The target is ParE, a plasmid stabilization system protein from Pseudomonadota, and the binder is a nanobody.

Target sequence: MQLEWTQFALQDVERLSKFLFIRNPEAARKVVIMLADAPEMLLLHPQVGPPDESWYPREVRSLFVGSYEMIYELTDSHIIILRIWHTKEDR

Starting nanobody: EVQLVESGGGLVQPGGSLRLSCAASGRTDSTNAMAWFRQAPGQEREFVAGILLLGDITLYADSVRGRFTNSRDNSKNTLYLQMNSLRAEDTAVYYCAASNFFGYSHMNNPDRYDYWGQGTLVTVSS

Computed backbone of the complex, before any changes:
């Protein structure tokens, strides 16, 4: 089982950290570290996040990390981080 | 597939400076961490400095903190290690490594790196 990040997910982390950096650079640094480390638990518990069945037949799930939601896809061989949103932002 | 090529090694006197370069090529769009490791004769490979490319977050071994600086050129996929105030103990083959996997807490673990360069020799001698 391999963990991947889409370019959109990488851009989401950058966007979220830049927003926070204006107010608190140390908090922005901690958020990047937290989001970077969080998906590793999915290697042990790939189905821990609640599914979003609107993506059927793709198995897409959410991992909630602090104030953020990481949207991921689960396949036979990969866990793919698709997008990351702040829980209070519009999609 | 990612290829890593180190350069900039050489002979330098104690207190001197060198700048190492690591050029990455191939499928670098999924590379998320890069690091420098070093290995002296008869010793285990040792973490020197790493950078999480997301957010440009750096980590340094205690033995080099304040003397070495990681930086990168985003347009050229190149990682640099500026080494100042060199000591005899810094003599080693320096290796560049890269990972497709994210994880700040794993940057100092050589087992987490998928791609390695051939190494460049740094000799610090009086």
């Amino acid at each position: 089982m391999q963990l991947e990040w889409t370019q959109f997910a990488l851009q989401d982390v950058e966007r979220l950290s830049k927003f926070l950096f204006i107010r608190n650079p140390e908090a922005a640094r901690k958020v990047v570290i937290m989001l970077a480390d969080a998906p590793e638990m999915l290697l042990l518990h790939p189905q821990v996040g609640p599914p979003d069945e609107s993506w059927y037949p793709r198995e897409v799930r959410s991992l909630f990390v602090g104030s953020y939601e990481m949207i991921y896809e689960l396949t036979d061989s990969h866990i793919i981080i698709l997008r990351i949103w702040h829980t209070k932002e519009d999609r | 597939e990612v290829q890593l090529v180190e350069s900039g090694g050489g002979l330098v006197q104690p207190g001197g400076s060198l700048r190492l370069s690591c050029a990455a090529s191939g499928r670098t769009d999924s590379t998320n961490a890069m690091a420098w490791f070093r290995q002296a004769p008869g010793q285990e490979r040792e973490f020197v400095a790493g950078i999480l490319l997301l957010g440009d977050i750096t980590l340094y071994a205690d033995s080099v903190r304040g003397r070495f600086t990681n930086s990168r050129d985003n347009s050229k996929n190149t990682l640099y290690l500026q080494m100042n105030s060199l000591r005899a103990e810094d003599t080693a083959v320096y290796y560049c490594a890269a990972s497709n996997f994210f994880g700040y807490s794993h940057m100092n673990n050589p087992d987490r790196y998928d791609y390695w360069g051939q190494g460049t020799l740094v000799t610090v001698s009086s």

Numbering runs sequentially along each chain, without an antibody scheme. The site on ParE spans the strand residues Leu3 and Trp5 and helical stretches from Leu10 to Glu14 and from Arg29 to Leu43. All changes are in the nanobody. The complexes are modeled, and every binding outcome is a prediction drawn from them, not a measurement.

## Step 1: Position 106

His106, in CDR3, lies against ParE's Glu40 and hydrogen-bonds to it. What does His106Arg do?

The variant ranks far higher and becomes the working design. Arg106 forms a salt bridge with Glu40. Elsewhere, the binder's Leu54 gains contact with ParE's Glu14 and its Phe102 with Val13, while its Phe101 leaves Leu3. The charge pair may contribute, but so may this wider resettling.

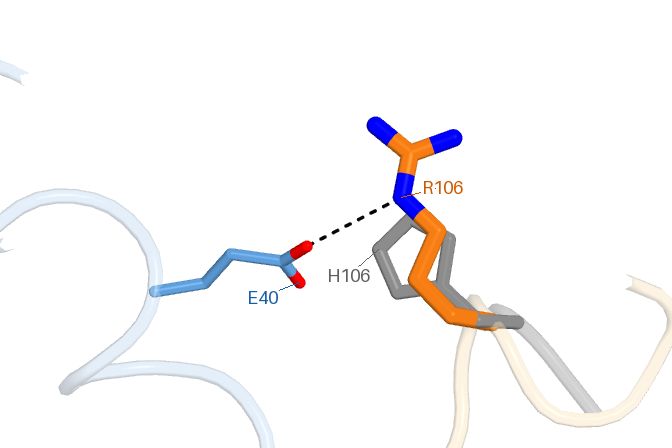
His106Arg beside Glu40, with the old side chain gray, the new one orange and target residues blue. In every panel, a dashed line is a polar contact in that particular model; the discussion ignores those that don't recur across predictions.

## Step 2: Position 57

In CDR2, Ile57 rests on the target's Arg29, Val32 and Ile33. How does Ile57Arg fare?

It is a much poorer predicted binder, with no reliable placement on ParE. A long, positive side chain probably suits neither the hydrophobic patch nor the neighboring Arg29.

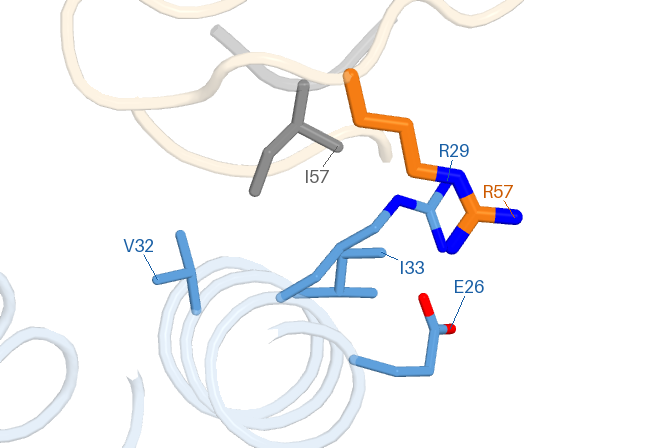
Ile57Arg, overlaid on the earlier pose, with the target's Glu26, Arg29, Val32 and Ile33.

## Step 3: Position 105

Ser105 in CDR3 hydrogen-bonds to ParE's Asp37 through both backbone and side chain. What follows from Ser105Asp?

The change is predicted to diminish binding and is dropped. The backbone bond survives, and the binder's Leu54 picks up the target's Leu10, but Asp105 now presses against Asp37. Repulsion between the carboxylates is the likely cost.

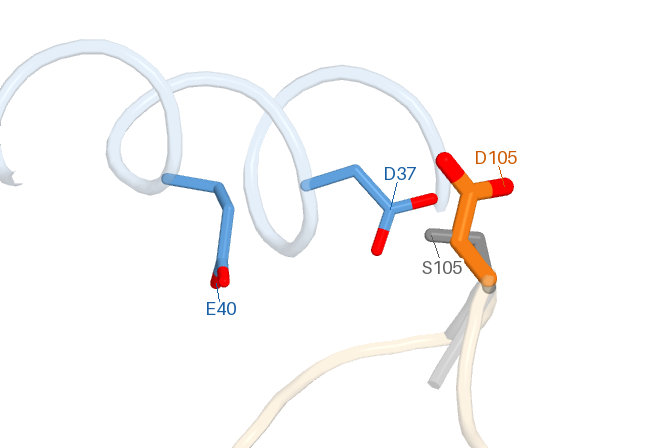
Ser105Asp near the target's Asp37 and Glu40.

## Step 4: Position 105 again

With the serine still bonded to the target's Asp37, what about Ser105Ala?

This is predicted to be harmless but no improvement, so serine stays. Alanine keeps only the backbone bond. The hydroxyl thus seems dispensable, which points to charge as aspartate's problem.

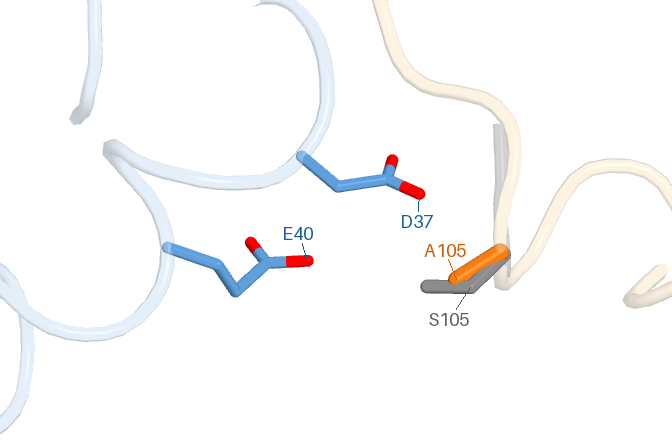
Ser105Ala with the target's Asp37 and Glu40.

## Step 5: Positions 54 and 102

Leu54 in CDR2 touches ParE's Val13, Glu14 and Val32, while Phe102 in CDR3 sits among Trp5, Leu10, Val13 and Ala36. What happens with Leu54Glu and Phe102Met together?

The pair ranks far lower, and the model finds no convincing complex. Glutamate would bring negative charge to a largely nonpolar surface near Glu14, and methionine lacks the flat aromatic ring. Either or both could be responsible.

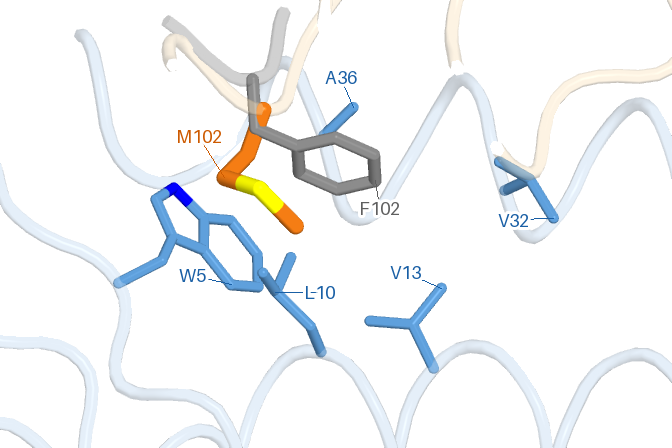
Phe102Met, superimposed on the earlier pose, among the target's Trp5, Leu10, Val13, Val32 and Ala36.

## Step 6: Positions 54 and 57

Leu54 meets the target's Val13, Glu14 and Val32, and Ile57 meets Arg29, Val32 and Ile33. How do Leu54Ile and Ile57Val compare?

Together they are predicted to boost binding, and both enter the working design. Ile54 trades Val32 for Leu10, while the smaller Val57 keeps its predecessor's partners. These compact, branched side chains may fit the helices more comfortably, though neither can be credited alone.

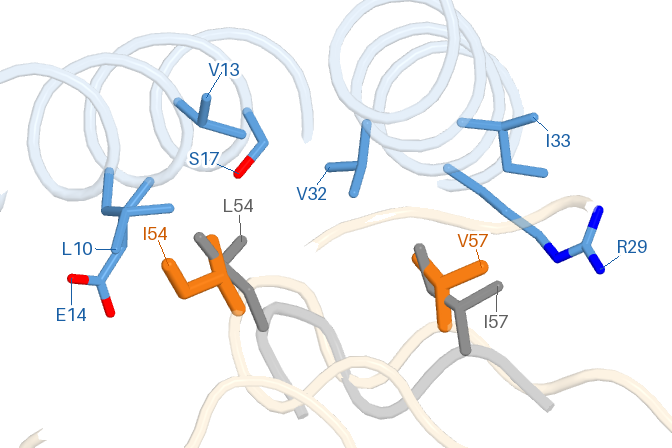
Leu54Ile and Ile57Val facing the target's Leu10, Val13, Glu14, Ser17, Arg29, Val32 and Ile33.

## Step 7: Positions 102 and 103

Phe102 nestles against ParE's Trp5, Leu10, Val13 and Ala36, and Gly103 only grazes Ala36 and Asp37. What comes of Phe102Leu with Gly103Glu?

This variant is predicted to bind more weakly and is set aside. Leu102 reaches the same partners, Glu103 remains marginal, and the binder's Asn32 gains contact with Leu10. The contacts offer no clear explanation, though a lost ring, lost glycine flexibility or an acid near Asp37 could each matter.

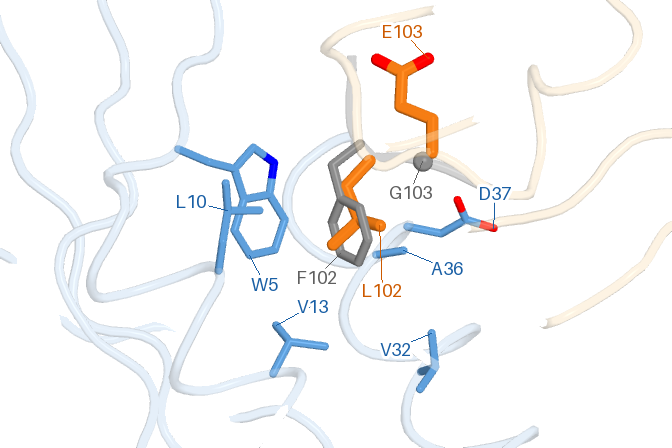
Phe102Leu and Gly103Glu with the target's Trp5, Leu10, Val13, Val32, Ala36 and Asp37.

## Step 8: Positions 30 and 102

Ser30 in CDR1 just brushes the target's Gln7, and Phe102 occupies its patch around Trp5. What if Ser30Pro accompanies Phe102Leu?

The design ranks far lower. Pro30 settles on ParE's Leu10 and the binder's Phe101 returns to Leu3, but Leu102 has no lasting hold on the target. Since leucine held its contacts in the previous step, the proline may be shifting how the loops meet ParE.

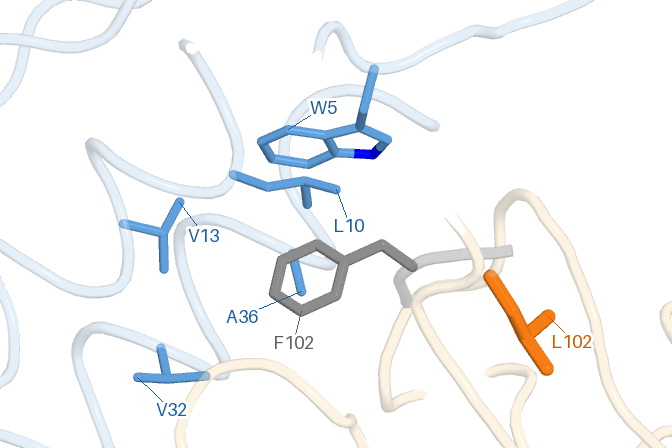
Phe102Leu with the target's Trp5, Leu10, Val13, Val32 and Ala36.

## Step 9: Positions 107 and 108

Neither Met107 nor Asn108, both in CDR3, touches ParE consistently. What is the effect of Met107Leu and Asn108Pro?

The result is a better predicted binder, and both changes are kept. The new residues also stay clear of the target, but the backbone of the binder's Phe102 gains a hydrogen bond to Trp5. The pair may act on loop shape, perhaps through proline's restricted backbone, though their roles are not separated.

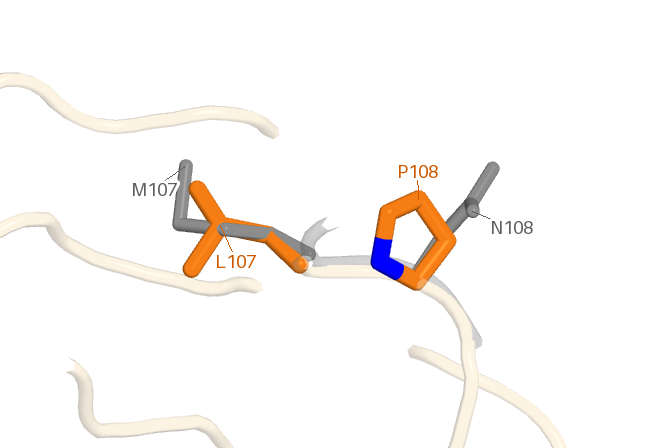
Met107Leu and Asn108Pro, with no target residue near enough to draw.

## Step 10: Positions 54 and 102

Ile54 lies on the target's Leu10, Val13 and Glu14, and Phe102 now adds that backbone bond to its hydrophobic contacts. Where do Ile54Leu and Phe102Asp lead?

They are predicted to be very harmful, leaving no trustworthy binding arrangement. Leucine at 54 was compatible with earlier complexes, so suspicion falls mainly on aspartate, whose charge would be costly to bury in a nonpolar patch.

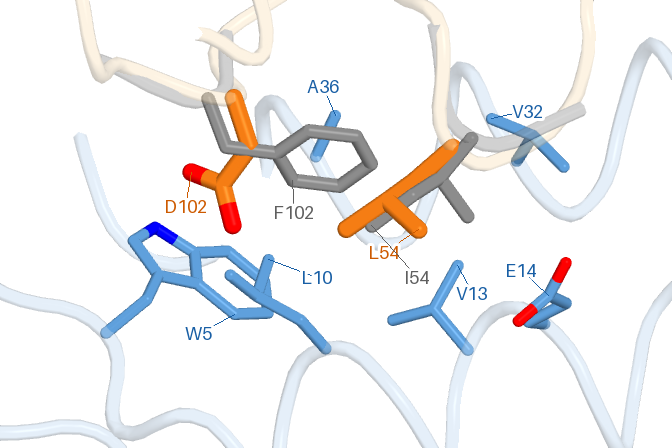
Phe102Asp and Ile54Leu, overlaid on the earlier pose, with the target's Trp5, Leu10, Val13, Glu14, Val32 and Ala36.

## Step 11: Position 102

Phe102 touches ParE's Trp5, Leu10, Val13 and Ala36. How does Phe102Asn do on its own?

It ranks lower. Asn102 touches only Trp5 and loses the backbone bond, and the binder's Ile54 slips off Glu14. A small polar amide probably cannot cover this hydrophobic surface.

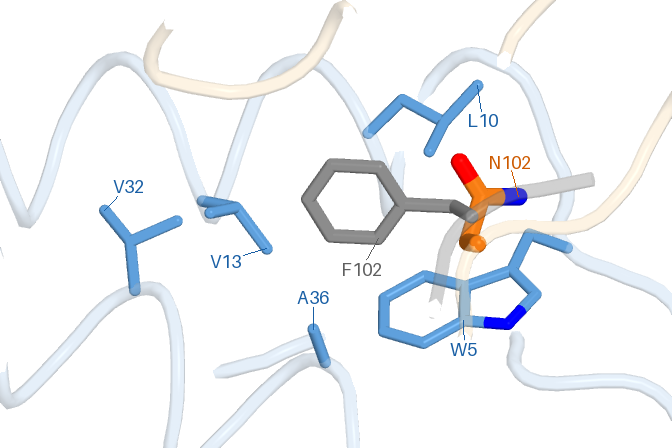
Phe102Asn among the target's Trp5, Leu10, Val13, Val32 and Ala36.

## Step 12: Position 102 again

Starting from the same phenylalanine and its contacts, what does Phe102Tyr bring?

Binding is predicted to be weaker, so phenylalanine remains. Tyr102 keeps the target's Trp5 and Leu10 but loses Val13, Ala36 and the backbone bond, and Ile54 again leaves Glu14. Aromatic character seems insufficient: the added hydroxyl may lack room or a polar partner.

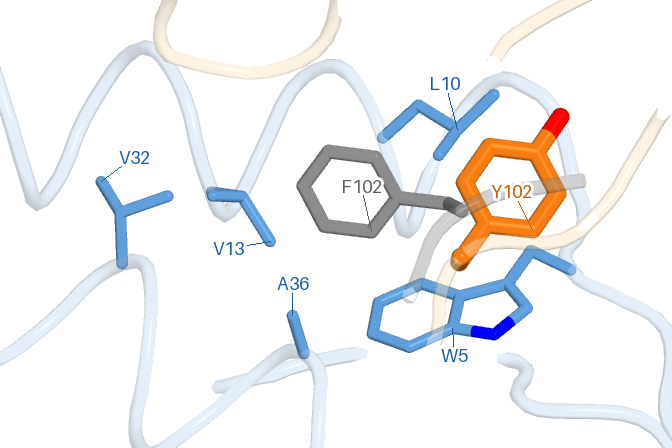
Phe102Tyr among the target's Trp5, Leu10, Val13, Val32 and Ala36.

## Step 13: Positions 104 and 106

Tyr104 in CDR3 rests on ParE's Ile33, hydrogen-bonds to Arg29 and binds Asp37 through its backbone. Arg106 pairs with Glu40. What do Tyr104Phe and Arg106His do together?

The ranking hardly moves, and neither is adopted. Phe104 keeps Ile33 and Asp37 but not Arg29, His106 hydrogen-bonds to Glu40, and Phe102 loses its backbone bond to Trp5. The tyrosine hydroxyl appears optional. Why giving up arginine costs so little after step 1 is unclear; the intervening changes or Phe104 may compensate.

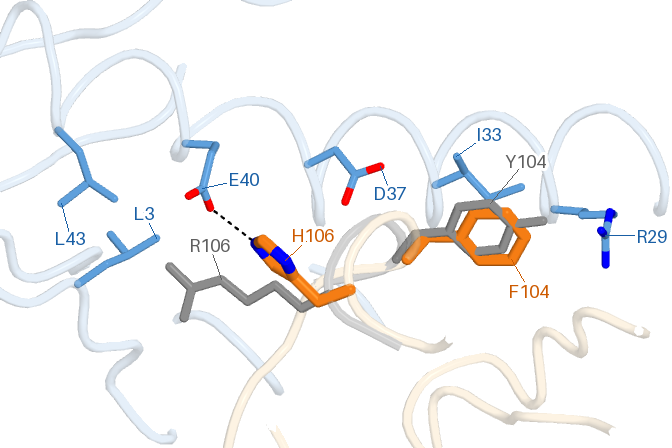
Tyr104Phe and Arg106His with the target's Leu3, Arg29, Ile33, Asp37, Glu40 and Leu43.

## Step 14: Positions 100 and 106

Asn100 in CDR3 has no stable partner on ParE, while Arg106 has its salt bridge to Glu40. How does Asn100Ser with Arg106Leu turn out?

Predicted binding is about the same, and the working design stands. Ser100 stays off the target, Leu106 only skims Glu40, and Phe102's backbone bond to Trp5 disappears. This again suggests that the salt bridge is not essential in this background.

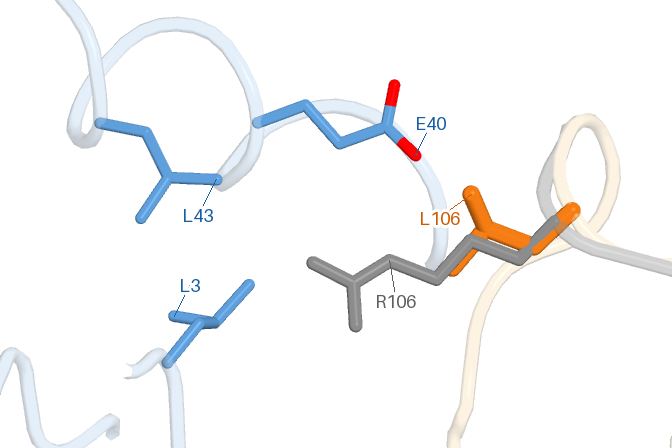
Arg106Leu near the target's Leu3, Glu40 and Leu43.

## Step 15: Position 54

Ile54 contacts the target's Leu10, Val13 and Glu14. What is the result of Ile54Ala?

It ranks about level and is not carried forward. Ala54 still reaches Leu10 and Val13, and the binder's Asn32 joins it on Leu10. A small nonpolar side chain apparently suffices.

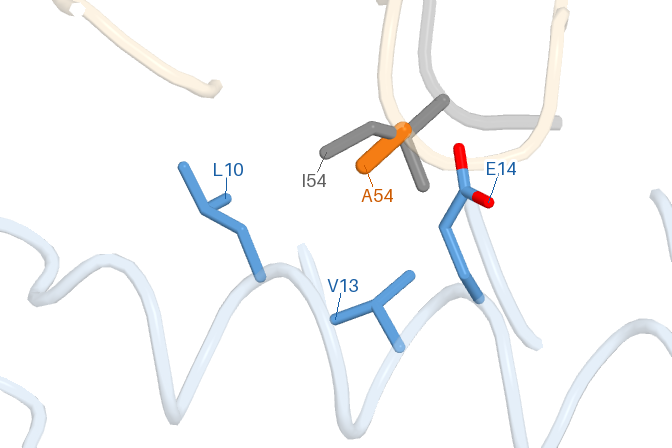
Ile54Ala beside the target's Leu10, Val13 and Glu14.

## Step 16: Position 104

Tyr104 links the target's Arg29, Ile33 and Asp37. What happens with Tyr104Asp?

The change is predicted to diminish binding sharply, and no dependable complex emerges. Aspartate removes the ring from Ile33 and puts negative charge near Asp37, which probably outweighs any attraction to Arg29.

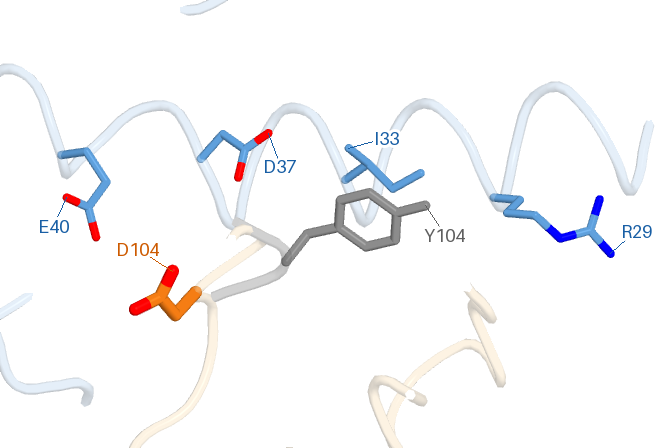
Tyr104Asp, overlaid on the earlier pose, with the target's Arg29, Ile33, Asp37 and Glu40.

## What ParE asks of a binder

The best design overall comes from step 9 and carries Leu54Ile, Ile57Val, His106Arg, Met107Leu and Asn108Pro. It is a far better predicted binder than the starting nanobody, with a confidently modeled interface.

Final nanobody: EVQLVESGGGLVQPGGSLRLSCAASGRTDSTNAMAWFRQAPGQEREFVAGILLIGDVTLYADSVRGRFTNSRDNSKNTLYLQMNSLRAEDTAVYYCAASNFFGYSRLPNPDRYDYWGQGTLVTVSS

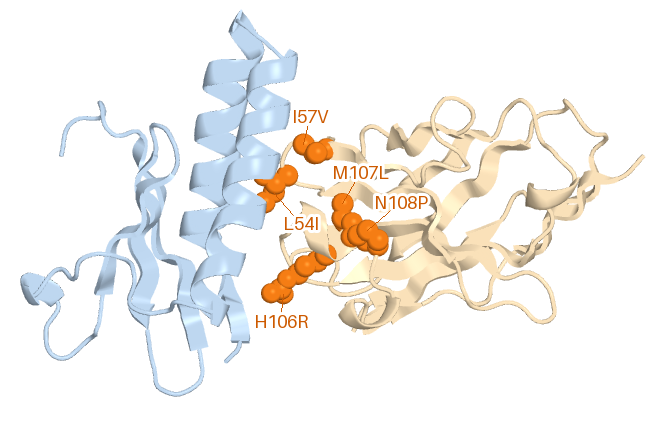
The final complex, with ParE pale blue, the nanobody pale orange and side chains that differ from the start as orange spheres.

The predictions favor a hydrophobic center. At binder position 102 they prefer phenylalanine, against ParE's Trp5, Leu10, Val13 and Ala36. Position 104 suits an aromatic ring over Ile33, with the hydroxyl apparently optional. In CDR2 they favor nonpolar residues: isoleucine or even alanine at 54, and valine or isoleucine at 57.

Backbone hydrogen bonds surround this center, from the binder's Thr58 to Arg29, from Phe102 to Trp5, and from positions 104 and 105 to Asp37. Position 105 accepts a small, neutral side chain. Arginine at 106 complements Glu40, though it seems replaceable in the later background, and Leu107 with Pro108 may help by shaping the loop.

The predictions argue against arginine at 57, polar or charged replacements at 102, and aspartate at 104 or 105, near the target's Asp37. Glutamate at 54 or 103 and proline at 30 also warrant caution, although each appears only alongside a change at 102.